The starting design is a 69-residue minibinder built around four short strands. Its target is the methyltransferase domain from Actinomycetes, a member of a family of enzymes that transfer methyl groups.

Target sequence: MTGVDIDPELIDEARRVCPEATWVTADLVDLPQALGIESDAGEDGFELIVCAGNVMGFLARSTRKPVLENFRKVLAPGGRAVIGYGSGPGRDYAFAQFLEDAREVGLNVDSTFSSWDLRPFAEGSEFIVAVLSR

Starting design: SSDDKVLLVANFRENRAALIAFRKSGEEEESEDENVVFSIRPRDDDGREYYLDIDEDNDISTRRVEDEQ

This is the structural model for those sequences.
């Protein structure tokens, strides 16, 4: 398992808690380079990405599609990204825009839910868990 | 199964419970232990916590933490 976060102090904590995993301090706009992937991982890519902690909600607007494209680049063919984030003050990434951005960078939207326990997603939901695939 | 095929992207500052889940790659005592390799504990905006368990085949299962707080 590989873990990525931009905050080196949190990565240091993660290394202390789980030394058997690989921990990388990086900005998601640099994700392929940080993982040593030059353009596209191909069959050597990840089978699963889990993106939690409201990451998508905190991205700068200009980095939203680049980060989603980076997720696509590091996924193996048929790999999945499970992404959860909520709306609220300081997290103004509308869920419909997020899903459209994912499609525009070449990801499939396989499922959407309103919670980590997979409750139905509906207009007005304040949280999304999306299953995307390459 | 290869656990180097899983990428975790988490904002640990926003979800401190997810960091606790990393303590126990493959040894979580509160895990339901169906070939779980590791688990994380994300929260939704209602403050509810979940186990998000990843197994040997990189499949995900989730369940809500049952405490009432």
């Amino acid at each position: 398992m590989t873990g990525v976060d931009i905050d080196p102090e949190l990565i240091d904590e993660a290394r202390r808690v789980c030394p058997e995993a690989t921990w990388v301090t990086a900005d998601l706009v640099d994700l392929p380079q940080a993982l040593g992937i030059e353009s596209d991982a191909g069959e050597d890519g990840f089978e699963l990405i889990v993106c939690a902690g409201n990451v998508m909600g905190f991205l700068a607007r200009s980095t939203r599609k680049p980060v989603l494209e980076n997720f696509r680049k590091v996924l193996a063919p048929g790999g999945r990204a499970v992404i959860g984030y909520g709306s609220g003050p300081g997290r103004d990434y509308a869920f419909a825009q997020f899903l459209e951005d994912a499609r525009e960078v070449g990801l499939n939207v396989d499922s959407t839910f309103s919670s980590w326990d997979l409750r139905p997603f509906a207009e007005g939901s304040e949280f999304i868990v999306a299953v995307l695939s390459r | 199964s290869s656990d180097d095929k899983v990428l975790l992207v988490a904002n640990f500052r926003e979800n401190r419970a997810a960091l606790i889940a990393f303590r126990k790659s493959g040894e979580e005592e509160e895990s339901e232990d169906e070939n779980v390799v590791f688990s994380i504990r994300p929260r939704d905006d209602d403050g509810r916590e979940y186990y998000l368990d990843i197994d040997e085949d990189n499949d995900i299962s989730t369940r809500r933490v049952e405490d009432e707080q």

The binder's first strand, Val6 to Val9, lies between two target strands, with backbone hydrogen bonds to Thr2 and Val4 on one side and Leu48, Val50 and Ala52 on the other. Leu7 and Val9 point into greasy parts of the target. The loop that follows runs past the target's Leu10, Trp23 and Phe58, while the later strands cover the target's Trp116 and place acids near its Arg91. The structures are predicted, and each verdict on binding rests on how good the predicted interface looks; nothing here is measured.

## Candidate 1: D3F and I40V

The first mutations are D3F, in the loop before strand 1, and I40V, in strand 2. Asp3 only grazes the target's Met1, and Ile40 sits lightly near the target's Val50 and Ala52. This candidate is predicted to bind about as tightly as the starting design, which stays the current lead. The model gives neither new side chain a dependable placement, so the contacts don't explain the result.

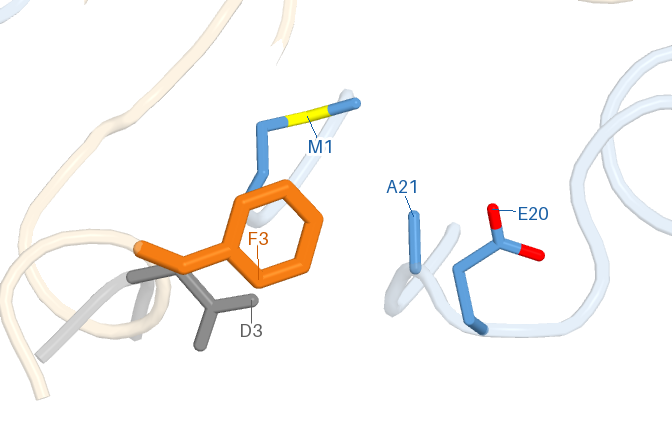
Close-up of D3F, with the old side chain in gray, the new one in orange and the target's Met1, Glu20 and Ala21 in blue. The close-ups each come from a single predicted structure, whose polar contacts are dashed; the text counts only contacts that most of the models share.

## Candidate 2: L7F and D44L

L7F changes the middle of strand 1, where Leu7 fills a greasy pocket formed by the target's Thr2, Leu31, Leu35, Phe46 and Ile49. D44L changes strand 2, where Asp44 lies against the target's Phe127. The pair is predicted to bind more weakly, and the current lead stays. Neither new residue settles into a reliable position. Phe is bulkier than Leu and may not fit the pocket, though D44L could share the blame.

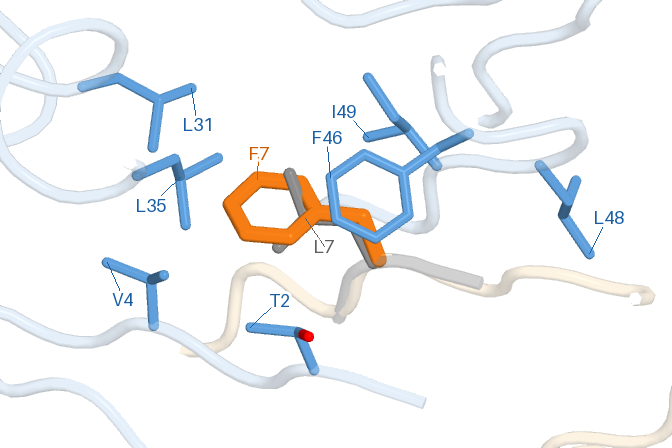
Close-up of L7F beside the target's Thr2, Val4, Leu31, Leu35, Phe46, Leu48 and Ile49.

## Candidate 3: F12L and P42V

Phe12, in the loop after strand 1, rests on the target's Leu10 and Trp23; F12L shortens it. Pro42, in strand 2, covers the target's Trp116; P42V replaces it. Together they are predicted to bind more tightly, and this candidate becomes the current lead. Leu12 keeps Leu10, leaves Trp23 and gains a backbone hydrogen bond to the target's Asp5. Val42 still covers Trp116. Unlike Pro, Val has a backbone NH, which may suit a strand better, but the two mutations are not separated.

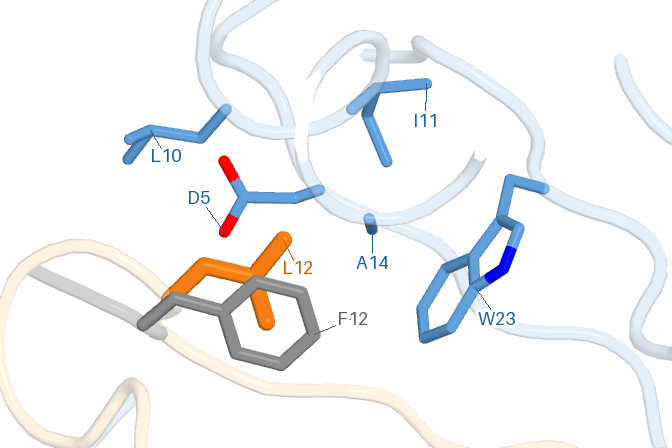
Close-up of F12L beside the target's Asp5, Leu10, Ile11, Ala14 and Trp23.

## Candidate 4: K5Y and I60W

Lys5 leads into strand 1, with its backbone paired to the target's Glu47 and Leu48 and its side chain reaching the backbone of the target's Asp44. K5Y gives up that charge. I60W enlarges a strand 4 residue that sits on the target's Leu48 and Val82. The predicted binding is essentially unchanged, so the current lead stays. Tyr5 keeps the backbone pairing but not the Asp44 bond, while Trp60 adds contacts with the target's Leu118 and Val131. The loss and the gain may offset each other.

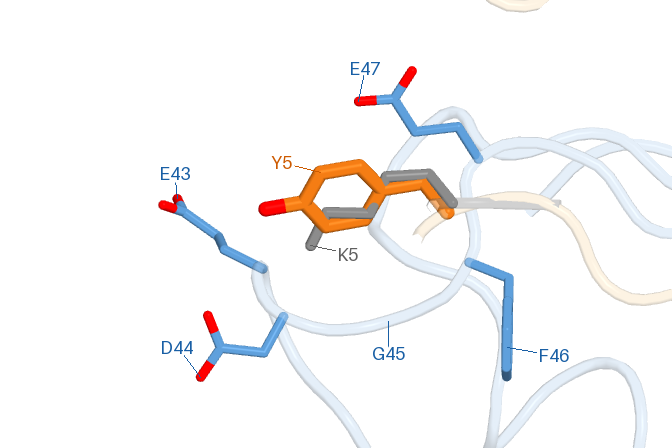
Close-up of K5Y beside the target's Glu43, Asp44, Gly45, Phe46 and Glu47.

## Candidate 5: L8Y, L12R and T62Q

Three mutations come together. Leu8, in strand 1, covers the target's Met1 and Val50; Leu12 touches the target's Asp5 and Leu10; Thr62, in strand 4, lies on the target's Trp116. They become Tyr, Arg and Gln. This candidate is predicted to bind more weakly and is set aside. None of the three new side chains has a trustworthy placement. All are more polar or larger than what they replace, which may suit these contacts poorly, but no single one can be blamed.

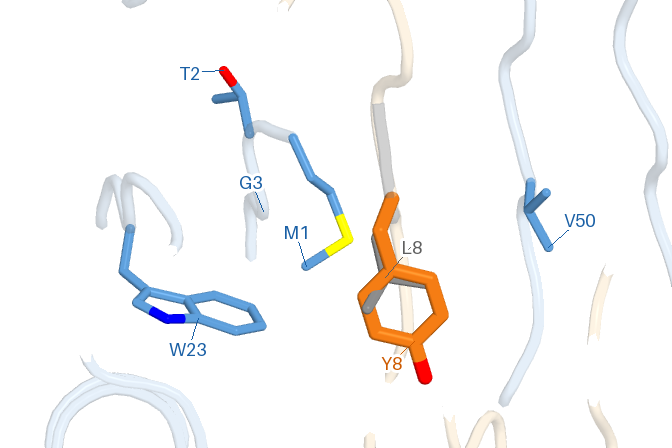
Close-up of L8Y beside the target's Met1, Thr2, Gly3, Trp23 and Val50.

## Candidate 6: L7M and R13Q

Position 7 is tried again, now as L7M, along with R13Q in the following loop, where Arg13 comes only lightly near the target's Leu10. The result is predicted to be level with the current lead, which is kept. Met7 holds the strand pairing and still meets Leu31, Phe46 and Ile49, trading Thr2 for Val4. Met is greasy and flexible, which may let it stand in for Leu. Gln13 touches Leu10 as lightly as Arg13 did.

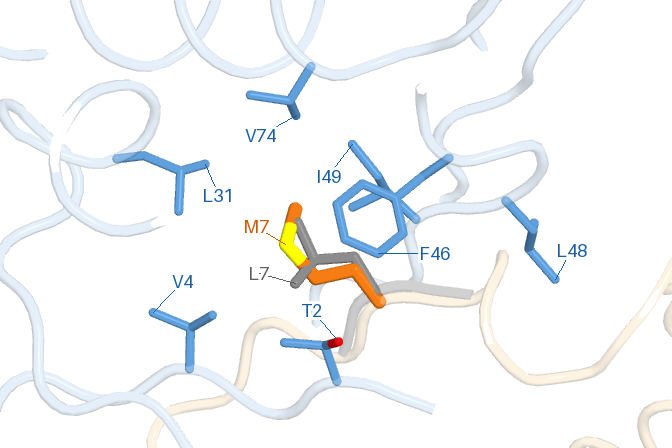
Close-up of L7M beside the target's Thr2, Val4, Leu31, Phe46, Leu48, Ile49 and Val74.

## Candidate 7: D4N and R23H

Both mutations lie in loops at the rim. Asp4 brushes the target's Met1 and Phe46, and Arg23 comes near the target's Glu20. D4N removes a negative charge and R23H shortens a basic side chain. No real change in binding is predicted, and the current lead stays. Asn4 still brushes Met1, while His23 has no lasting contact. Since the original contacts were slight, there was probably little to lose.

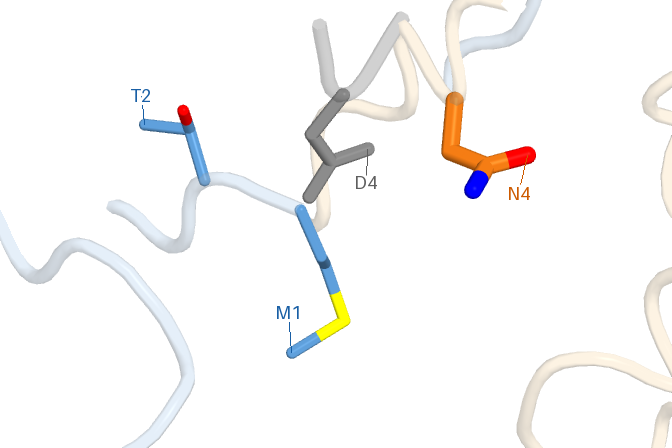
Close-up of D4N beside the target's Met1 and Thr2.

## Candidate 8: L12F and R16D

L12F puts back the aromatic ring of the starting design, in place of a Leu that touches the target's Asp5 and Leu10. R16D reverses the charge of a loop residue that forms a salt bridge with the target's Glu13. The candidate is predicted to bind about equally well, and the current lead remains. Phe12 moves onto the target's Ala14 and Trp23, and Asp16 touches nothing steadily. Both Leu and Phe are greasy enough for this patch, which may be why the exchange costs little.

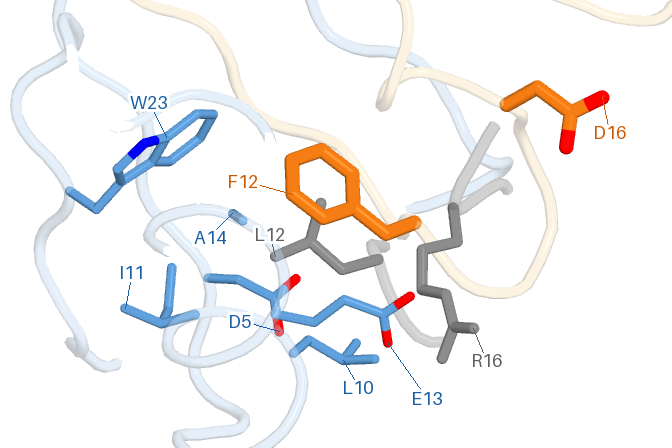
Close-up of L12F and R16D beside the target's Asp5, Leu10, Ile11, Glu13, Ala14 and Trp23.

## Candidate 9: E14R and I54D

Glu14, in the loop, sits loosely near the target's Gly53, Asn54 and Phe58; E14R flips its charge. Ile54, in strand 3, presses on the target's Leu48; I54D puts an acid there. This pair is predicted to bind more weakly, so the current lead stays. Neither new side chain is placed with confidence. A charged Asp is a poor partner for greasy Leu48, a likely but unisolated cause.

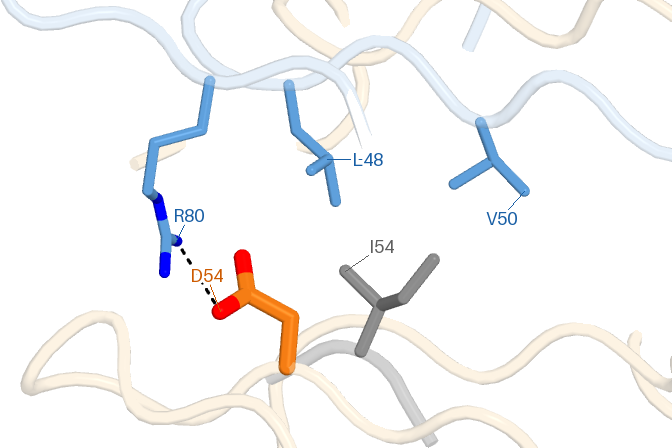
Close-up of I54D beside the target's Leu48, Val50 and Arg80.

## Candidate 10: L8F and R43S

L8F enlarges the strand 1 residue that covers the target's Met1 and Val50. R43S trims a strand 2 residue whose backbone is hydrogen-bonded to the target's Trp116. Predicted binding barely moves, and the current lead is kept. Phe8 retains its old partners and adds the target's Trp23, while Ser43 keeps the backbone bond. Phe, without the hydroxyl of Tyr, stays fully greasy, which may help it pass here.

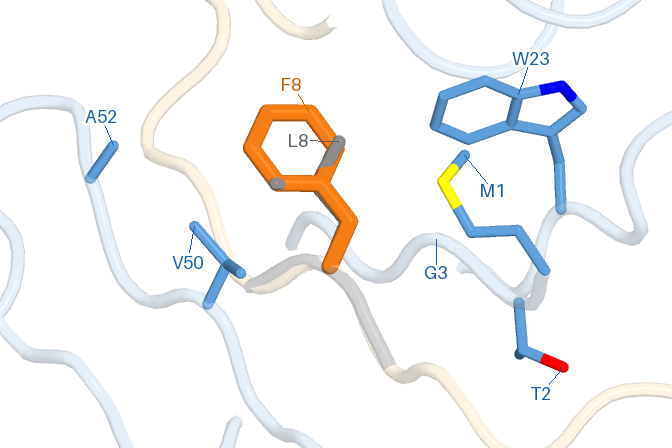
Close-up of L8F beside the target's Met1, Thr2, Gly3, Trp23, Val50 and Ala52.

## Candidate 11: R16D, R43K and N58L

R16D returns, again removing the salt bridge to the target's Glu13. R43K keeps a positive charge at the residue bonded through its backbone to the target's Trp116. N58L alters strand 4, where the Asn side chain is hydrogen-bonded to the target's Glu47 and the backbone to the target's Arg80. The trio is predicted to bind more tightly and becomes the current lead. Leu58 lies against Glu47 and keeps the Arg80 bond, yet Asp59 loses its salt bridge with Arg80. The contacts don't clearly account for the gain, and no mutation can claim it alone.

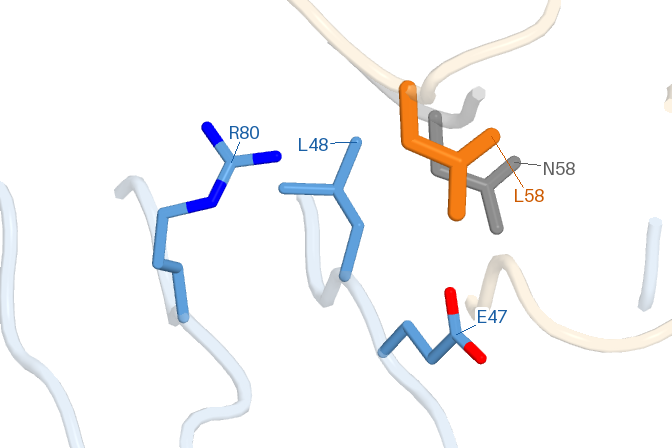
Close-up of N58L beside the target's Glu47, Leu48 and Arg80.

## Candidate 12: K5E, V9H and A10Q

All three mutations fall in or beside strand 1. Lys5 lies along the target's Glu47, Val9 is buried among the target's Leu28, Cys51, Val55 and Phe71, and Ala10 pairs by backbone with the target's Val4. They become Glu, His and Gln. The candidate is predicted to bind more weakly, and the current lead stays. The binder shifts to a different pose, where Glu5 and His9 have no steady contact and Gln10 only skims the target's Val17 and Cys18. Polar His is an unlikely match for Val9's greasy pocket, though all three changes may contribute.

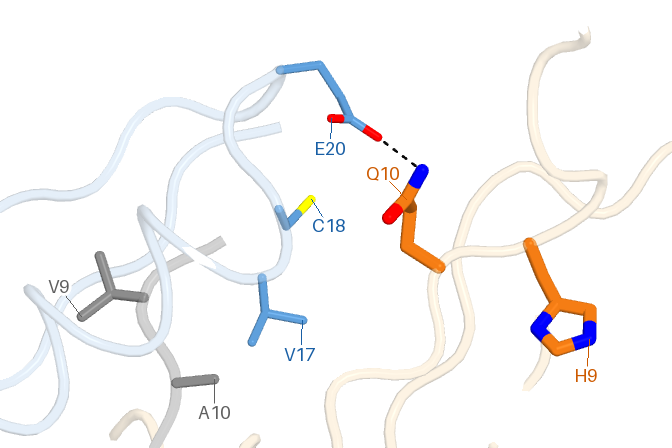
Close-up of V9H and A10Q near the target's Val17, Cys18 and Glu20, with the old binder laid onto the new pose.

## Candidate 13: L8S, A10G and I54V

L8S shrinks the residue that covers the target's Val50, A10G removes the small side chain at the end of strand 1, and I54V trims the residue resting on the target's Leu48. Weaker binding is predicted, and the current lead is retained. The backbone pairing survives at 8 and 10, and Val54 still reaches Leu48. Ser8 touches Met1 but no longer Val50, so lost greasy surface is a plausible reason, shared among three mutations.

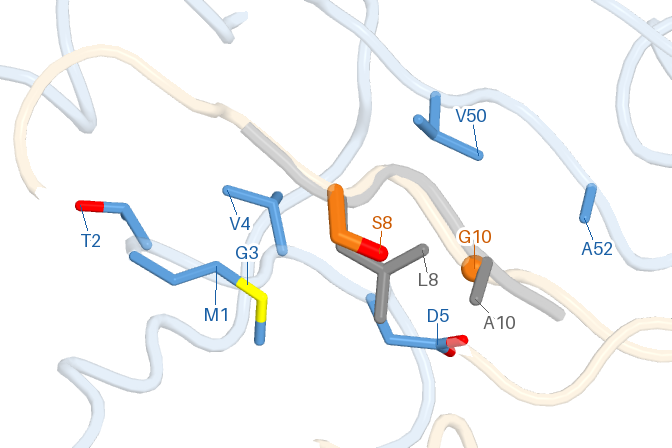
Close-up of L8S and A10G beside the target's Met1, Thr2, Gly3, Val4, Asp5, Val50 and Ala52.

## Candidate 14: F38M and V42Q

Both mutations are in strand 2. Phe38 covers the target's Met1, and Val42 covers the target's Trp116. F38M swaps a ring for a flexible chain, and V42Q swaps a greasy side chain for a polar one. The pair is predicted to bind far more weakly, leaving the current lead in place. Met38 still meets Met1, and Gln42 touches both Trp116 and Ala52. Nearby, however, Lys43 loses its backbone bond to Trp116 and Asp44 its salt bridge with the target's Arg119. Those losses may matter more than the direct contacts.

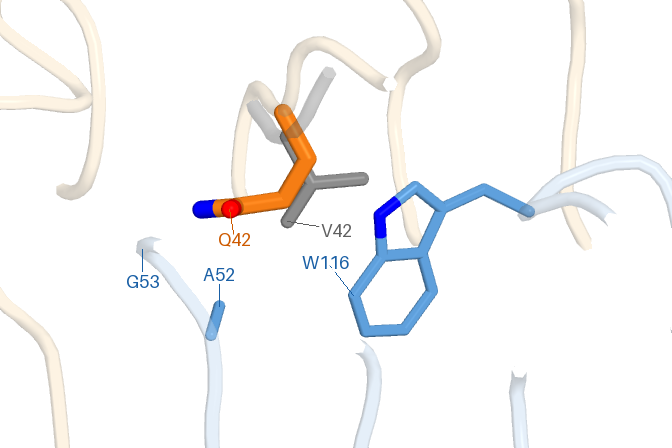
Close-up of V42Q beside the target's Ala52, Gly53 and Trp116.

## Candidate 15: L7S, E14N and Y50K

L7S puts a small polar residue where Leu7 meets the target's Thr2, Phe46 and Ile49. E14N removes the charge of the loop residue beside the target's Phe58. Y50K replaces the strand 3 ring that lies on the target's Trp116 and Asp117. Binding is predicted to be far weaker, and the current lead holds. None of the new residues finds a dependable position. Ser cannot fill a pocket made for a greasy side chain, a probable part of the loss, but the three are not told apart.

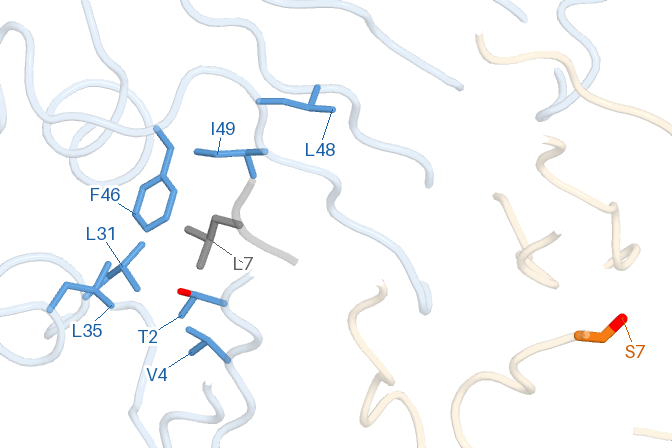
Close-up of L7S beside the target's Thr2, Val4, Leu31, Leu35, Phe46, Leu48 and Ile49, with the variant laid onto the earlier design's pose.

## Candidate 16: K5T, L7I and K43S

K5T shortens the residue along the target's Glu47, L7I reshapes the one in the Phe46 and Ile49 pocket, and K43S trims the one bonded through its backbone to the target's Trp116. The trio is predicted to bind more weakly and is not carried forward. Most contacts persist, including every backbone bond at these three positions, but Ile7 loses Thr2, and Asp3 loses its backbone pairing with Met1. Ile branches closer to the backbone than Leu and may fill the pocket less well.

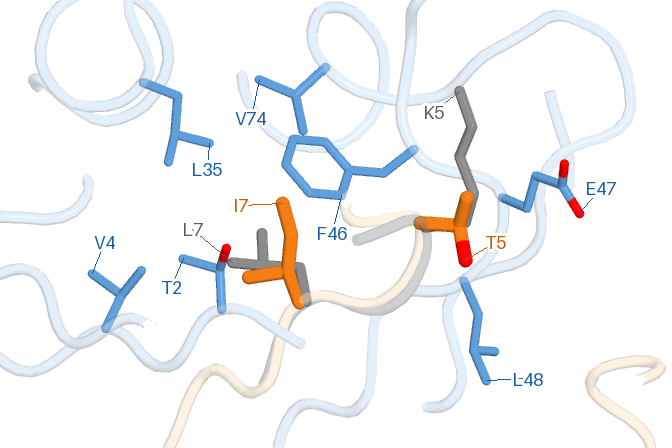
Close-up of L7I and K5T beside the target's Thr2, Val4, Leu35, Phe46, Glu47, Leu48 and Val74.

## Candidate 17: L12A and K43Q

L12A cuts back the loop residue that touches the target's Asp5, Leu10 and Ile11 and is bonded to Asp5 through its backbone. K43Q takes the charge from strand 2's Lys43. Again the prediction is weaker binding, and the current lead stays. Ala12 keeps only Leu10 and loses the Asp5 bond, while Gln43 keeps its backbone bond to Trp116. Ala offers less greasy surface than Leu, the likelier reason, though K43Q may add to it.

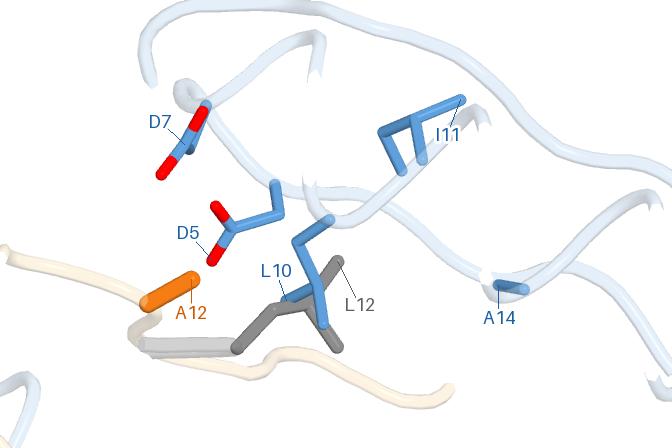
Close-up of L12A beside the target's Asp5, Asp7, Leu10, Ile11 and Ala14.

## Candidate 18: D3A and N15I

Asp3 is paired by backbone with the target's Met1, and D3A removes its charge. Asn15, in the loop, has no steady partner on the target, and N15I makes it greasy. Together they are predicted to bind far more tightly, and this candidate becomes the current lead. Ala3 keeps the Met1 pairing. Ile15 now covers the target's Ala52 and Gly53, and neighboring Glu14 gains Gly53 and Asn54. New greasy contact at 15 is the likeliest reason, though D3A is not tested apart from it.

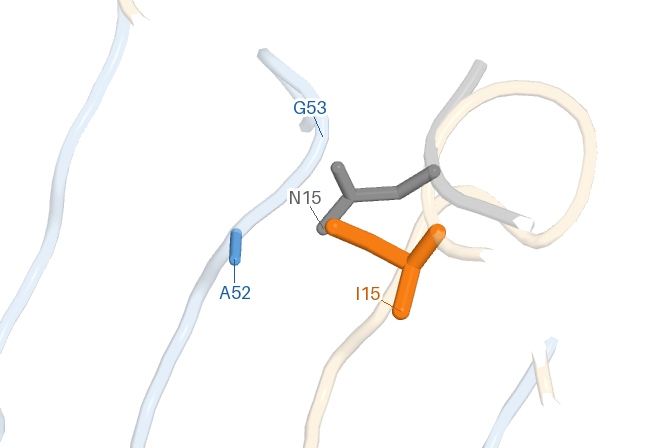
Close-up of N15I beside the target's Ala52 and Gly53.

## The final design

The last lead is the best of the series, predicted to bind far more tightly than the starting design. It carries D3A, F12L, N15I, R16D, P42V, R43K and N58L.

Final sequence: SSADKVLLVANLREIDAALIAFRKSGEEEESEDENVVFSIRVKDDDGREYYLDIDEDLDISTRRVEDEQ

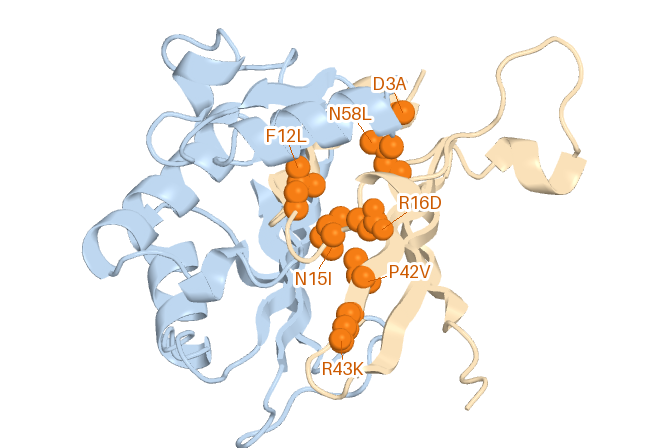
The whole final complex, with the target in pale blue, the binder in pale orange and the side chains that differ from the start as orange spheres.

## What this target wants from a binder

The predictions favor a greasy first strand slotted between the target's two strands. Position 7 wants Leu, with Met a fair substitute; Phe, Ser and Ile all appear in weaker candidates. Position 8 accepts Leu or Phe, while Tyr and Ser come with losses. Val9 and small Ala10 are best left alone, since the polar changes tried there came with a shifted pose.

In the next loop, position 12 favors a sizable greasy residue, Leu or Phe, over Ala or Arg. Ile15 appears to pay by covering Ala52 and Gly53, and Glu14 is worth keeping beside it. Farther along, the target's Trp116 seems to want Val42, Tyr50 and Thr62 against it, and Ile54 suits Leu48 better than an acid does.

Charge matters at the edges. Lys5 suits the target's Glu47, though Tyr is tolerated, and acids at 44 to 46 suit the target's Arg91 and Arg119. Lys is the safest choice at 43. What to avoid, above all, is polar or charged side chains in the greasy pockets. Most of these mutations were tried in company, so the lessons for single positions remain tentative.